# Substitutions in a nanobody against a bacterial nucleotidyltransferase domain-containing protein

The target was a bacterial nucleotidyltransferase domain-containing protein: MGESSTSPTIVSRWLQSLPALLRRRHVSAAYLFGSWARGDADALSDVDLIVVAPSTRPFVDRFRDYPELLRSPVGIDLLIYTPEEFSRERRRNRFVRHAVREARRLV

The starting nanobody, numbered sequentially along its chain, was: QVQLVESGGGLVQAGGSLRLSCAASGSIRHINPEGWYRQAPGKQRELVAAIVSRRIIKYADSVKGRFTLSRDNAKNTVYLQMNSLKPEDTAVYYCNVVTLDEYWGQGTQVTVSS

All structures and outcomes here were computed, and none was tested by experiment.

1. The first variant combined N32D, S53N and T99G, and it ranked lower than the starting design. In CDR1, D32 moved a backbone hydrogen bond from target I76 to L78 and put a negative charge near target D77. The binder's N53 bonded to the backbone of D77, while its R54 lost that bond and a salt bridge to target D48. Repulsion may have contributed, though no substitution was isolated.

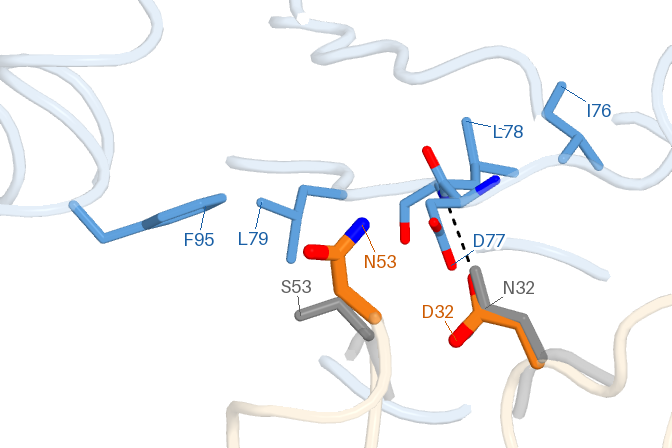
S53N and N32D are shown with target I76, D77, L78, L79 and F95, with old side chains gray, new ones orange and target residues blue. The close-ups each come from a single predicted structure, whose polar contacts are dashed; the text goes by what most predictions agree on, which may be fewer bonds.

2. N32D, V52T and S53T together gave a large predicted loss against the starting design. In CDR2, V52 had rested against target F59 and V60, and S53 against target L79. The variant could not be placed reliably on the target, so its new contacts were unknown.

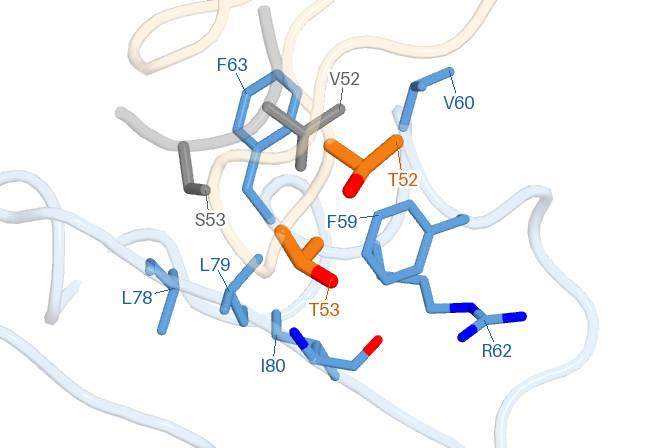
S53T and V52T are laid onto the earlier design's pose, near target F59, V60, F63 and L79.

3. With P33G, R54Y and E102H, predicted binding was reduced. Glycine gave up proline's contact with target F63, and tyrosine could not replace arginine's salt bridges to target D46, D48 and D77. In CDR3, histidine traded a salt bridge with target R64 for a hydrogen bond to D61. Any of these could have mattered.

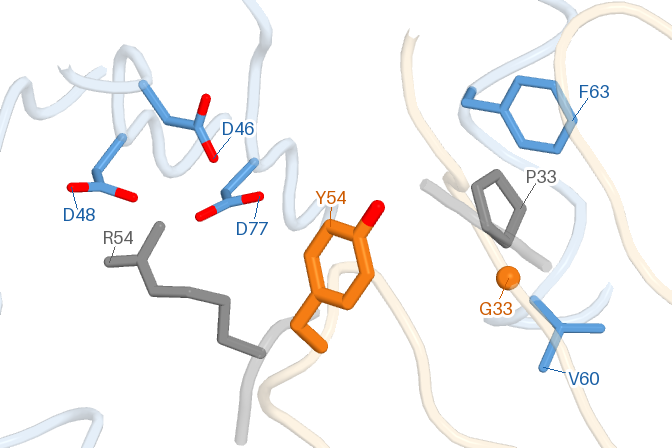
R54Y and P33G appear with target D46, D48, V60, F63 and D77.

4. V52L alone ranked far lower than the starting design. Valine had fitted against target F59 and V60, whereas leucine left no dependable binding arrangement. Both are hydrophobic, so the likely difficulty was leucine's greater length or different branching.

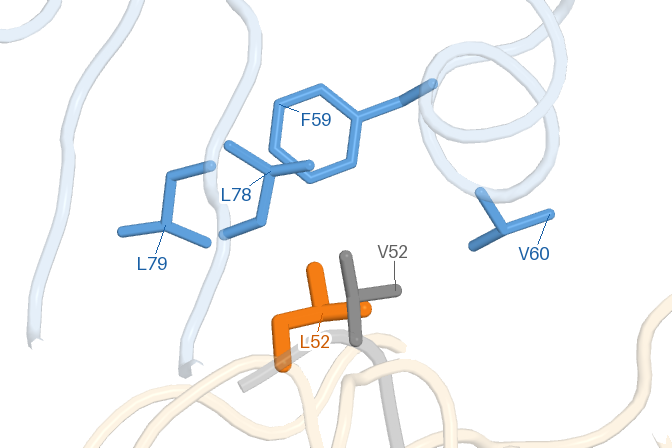
V52L is shown with target F59, V60, L78 and L79.

5. With S53L, predicted affinity decreased sharply. Leucine kept serine's contact with target L79 and also reached D77 and F95. Next door, however, the binder's R54 lost its salt bridge to target D48, along with its packing and backbone hydrogen bond to D77. The extra bulk may have disturbed the seating of CDR2.

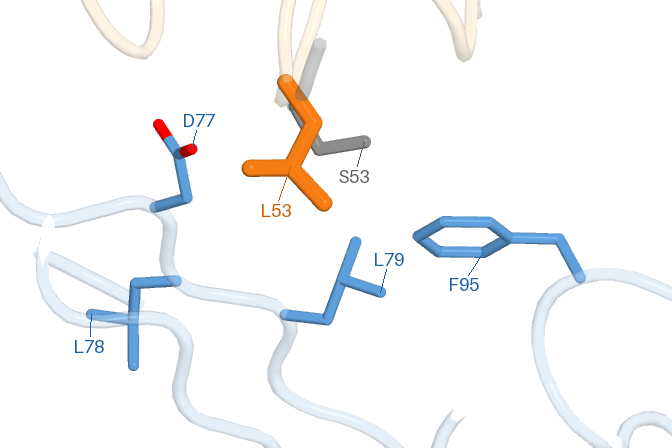
S53L appears beside target D77, L78, L79 and F95.

6. S53G produced a predicted gain and became the running best. Where serine had packed against target L79, glycine only grazed D77, L78 and L79, and the binder's V52 now reached L79. Removing the side chain perhaps let the loop settle more comfortably. The gain came although binder Y37 lost its hydrogen bond to target D61, and binder R54 lost its bridge to target D48 and backbone bond to D77.

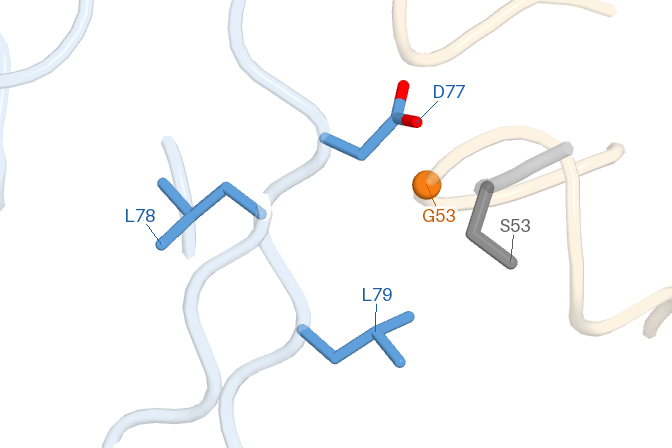
S53G appears beside target D77, L78 and L79.

7. Adding N32F, P33R and I56P to the running best gave a large predicted loss. The binder's F32 gained packing against target F63, L70 and I76. Its R33 reached target V60 and formed a salt bridge with D61, though near the positive R64. Its P56 lost isoleucine's contact with target F95. Proline may have strained CDR2, or phenylalanine may have crowded CDR1, but the contacts did not settle the cause.

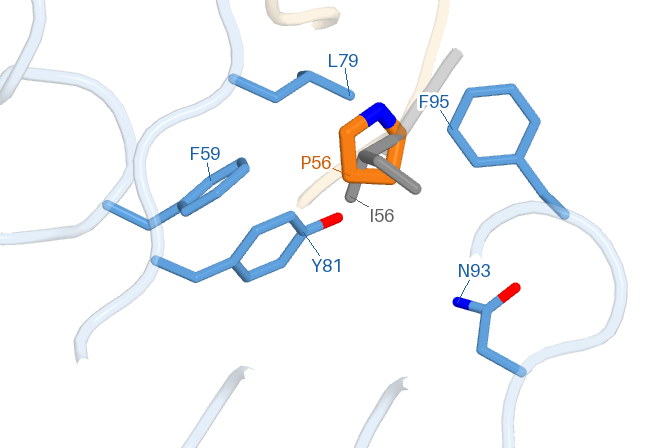
I56P is shown with target F59, L79, Y81, N93 and F95.

8. With N32Q, P33R and E102D, predicted binding was improved, and all three were carried forward. Asparagine had only brushed target I76 and L78, but the longer glutamine lay against F63 and L70 and hydrogen-bonded to the I76 backbone. Arginine kept proline's contact with target F63, bonded to the V60 backbone and paired with D61. Aspartate preserved the salt bridge to target R64. The added CDR1 contacts were a plausible source of the gain, though no single substitution could be credited.

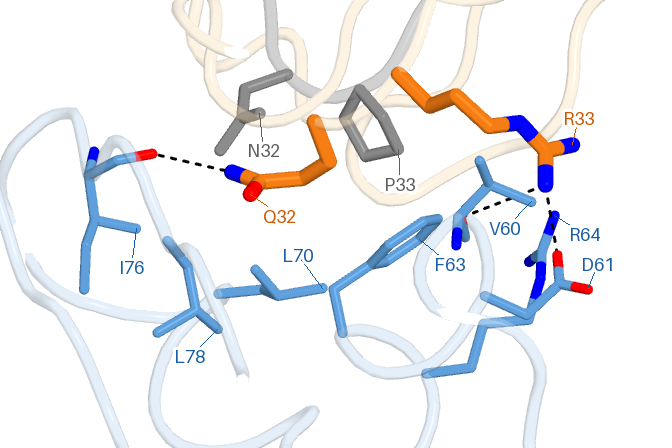
P33R and N32Q appear with target V60, D61, F63, R64, L70, I76 and L78.

9. H30N left predicted binding essentially unchanged and was not kept. In CDR1, histidine had touched target V74 and G75 and bonded to the G75 backbone. Asparagine bonded instead to the backbone of target L70 and I76, apparently an even exchange.

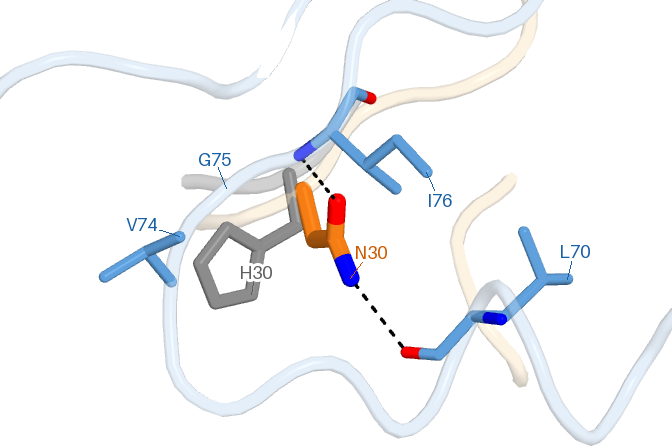
H30N is shown beside target L70, V74, G75 and I76.

10. The variant carrying R55G, I57T and V98A ranked about level with the running best, which stayed in place. Glycine gave up arginine's salt bridge to target D48 and its packing against L79 and F95. Binder position 57 made no lasting contact either way, and alanine still met target F63. New hydrogen bonds from CDR1 to the target backbone may have compensated, or the arginine may have contributed little.

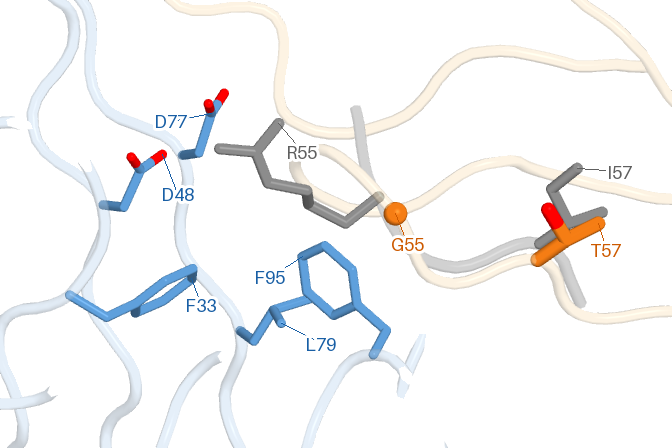
R55G and I57T appear with target F33, D48, D77, L79 and F95.

11. H30V, R55H and L100Y brought no clear predicted gain or loss and were set aside. Valine lost the hydrogen bond to the backbone of target G75. The binder's H55 replaced the salt bridge to target D48 with a hydrogen bond and added contact with F33, while its Y100 extended from target L70 to R71. These positions seemed tolerant of varied chemistry, although opposing effects could have cancelled.

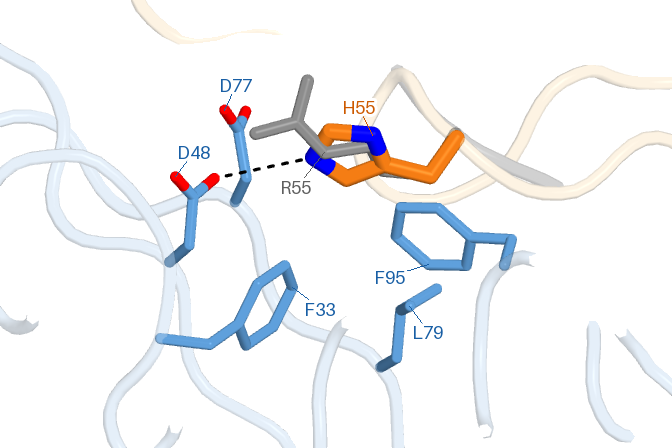
R55H is shown with target F33, D48, D77, L79 and F95.

12. With Q32N, G53Y and D102Y, the nanobody was expected to be a much weaker binder. No trustworthy complex emerged. The substitutions shortened the glutamine that had reached target F63 and L70, removed the charge paired with R64, and put a large ring where glycine had lain near L79. Crowding there would fit the S53L result, but remained an inference.

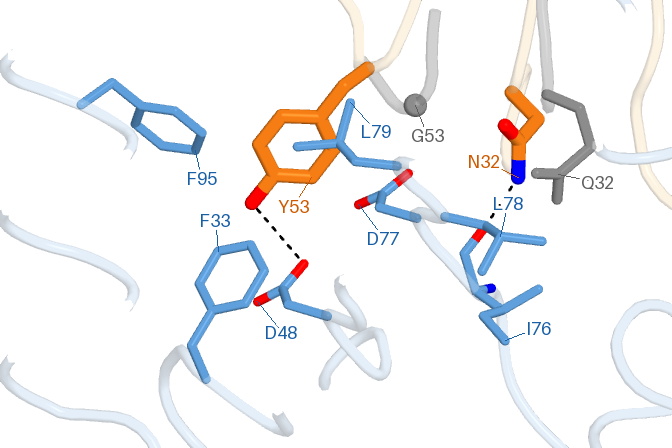
G53Y and Q32N appear with target residues including I76, D77, L78 and L79.

13. Predicted affinity held about steady with H30R, G53S and V98D, so the running best stood. The binder's R30 exchanged contacts at target V74 and G75 for backbone bonds to L70 and S72 and a salt bridge to E3. Its S53 packed against target D77 and L79, and its D98 stayed on target F63 while pairing with R64. Since glycine had earlier outranked serine, the new salt bridges may have offset that reversal.

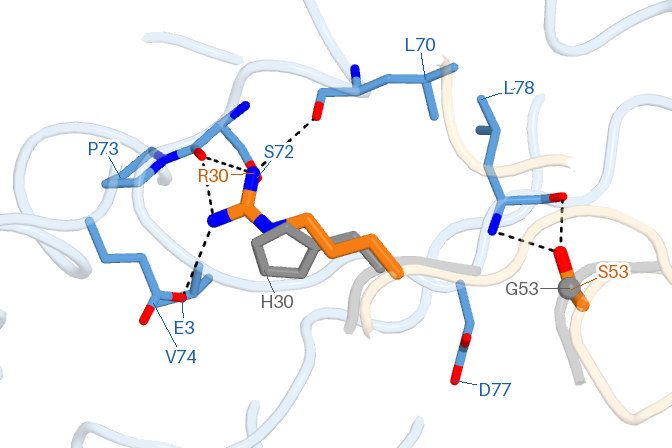
H30R and G53S are shown with target E3, L70, S72, P73, V74, D77 and L78.

14. After T99S alone, predicted binding was about the same, and the variant was not retained. Threonine had only skimmed target L70, and serine made no consistent contact, suggesting that this CDR3 side chain contributed little.

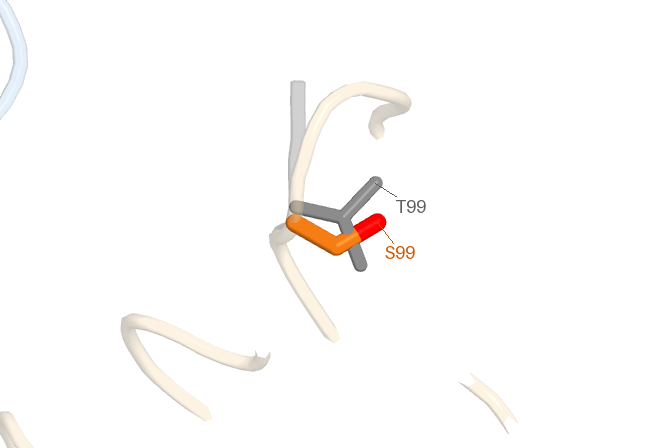
T99S is shown with no target residue close enough to be drawn.

15. R54F, I56Y and L100K greatly reduced predicted binding. Phenylalanine still touched target D77 but could not form arginine's salt bridge. Tyrosine kept target F59 but lost L79 and F95, and lysine lost leucine's contact with target L70. The binder's R55 and K58 also lost packing, so a broad erosion of hydrophobic contact was a reasonable explanation.

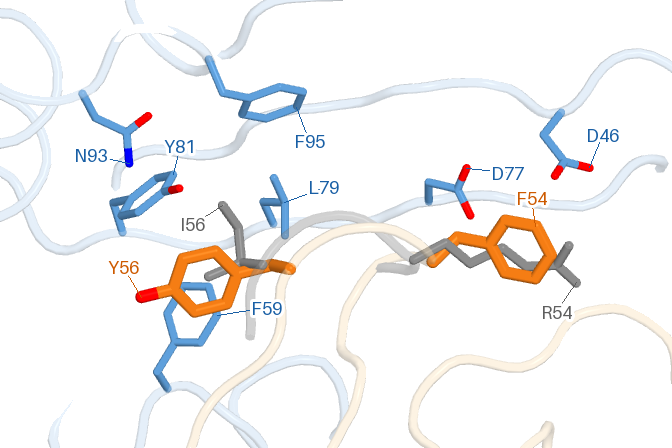
I56Y and R54F appear with target D46, F59, D77, L79, Y81, N93 and F95.

16. With R54G, V98A and T99S, predicted affinity increased, making this the running best. Glycine surrendered the salt bridge to target D77, alanine stayed against F63, and serine made only glancing contacts. Meanwhile, the binder's R29 gained a hydrogen bond to the backbone of target S72, and its H30 moved a backbone bond from target G75 to L70. Smaller side chains may have allowed a better fit. V98A and T99S had each appeared in neutral variants, which hinted at R54G without isolating it.

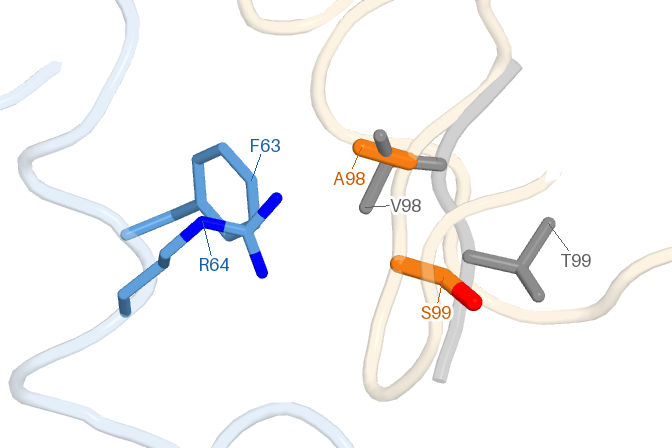
V98A and T99S are shown beside target F63 and R64.

17. The combination of G53P, G54R and A98L ranked far lower than the running best. Proline pressed against target D77, arginine formed salt bridges with D48 and D77, and leucine reached beyond F63 to R64. In CDR1, however, H30 lost its hold on target S72, and the binder's Q32 lost its bond to the backbone of target L78. Added bulk and stiffness may have shifted CDR1 away from those partners.

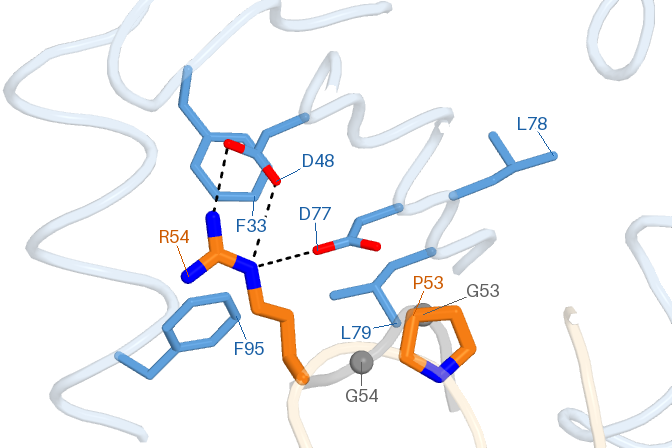
G54R and G53P appear with target F33, D48, D77, L78, L79 and F95.

18. R33E on its own caused a large predicted loss. Arginine had lain across target V60 and F63, bonded to the V60 backbone and paired with D61. Glutamate lost all of this and put a negative charge beside D61. The site therefore seemed to suit a long, positive side chain, despite the nearby target R64.

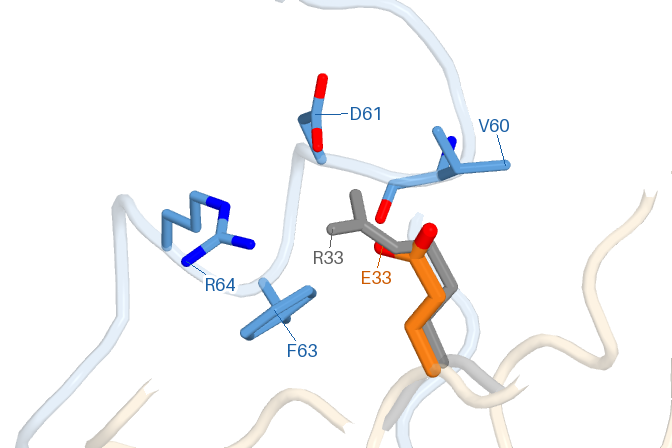
R33E is shown beside target V60, D61, F63 and R64.

The overall best was variant 16, which ranked far higher than the start and had a confidently predicted interface. It carried N32Q, P33R, S53G, R54G, V98A, T99S and E102D: QVQLVESGGGLVQAGGSLRLSCAASGSIRHIQREGWYRQAPGKQRELVAAIVGGRIIKYADSVKGRFTLSRDNAKNTVYLQMNSLKPEDTAVYYCNVASLDDYWGQGTQVTVSS

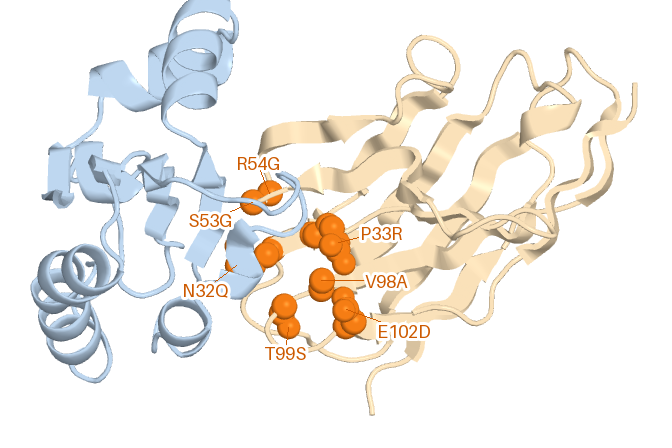
The whole final complex is shown with the target pale blue, the binder pale orange and the side chains that differ from the start as orange spheres.

The predictions favored a binder that covered the target's hydrophobic F59, V60, F63, L70, L79 and F95 while hydrogen-bonding to nearby backbone. In CDR1, that meant arginine at 33 to pair with target D61, and glutamine at 32 to pack and bond to the backbone of target I76 and L78. In CDR2, the favored design kept valine at 52, isoleucine at 56 and lysine at 58 against target F59, with glycines at 53 and 54. The evidence for glycine was direct only at 53. In CDR3, alanine sufficed at 98, leucine at 100 covered target L70, and an acidic residue at 102 faced target R64. Binder positions 30, 55 and 99 appeared more forgiving.

The predictions most clearly disfavored leucine at binder position 52 or 53 and glutamate at 33. Aspartate at 32, aromatic rings at 54, and proline or tyrosine at 53 or 56 also appeared only in lower-ranked variants, though always alongside other substitutions. Extra salt bridges to target D48 and D77 were no dependable route to higher predicted affinity, and the best-ranked design met that acidic patch with a small, flexible CDR2 turn.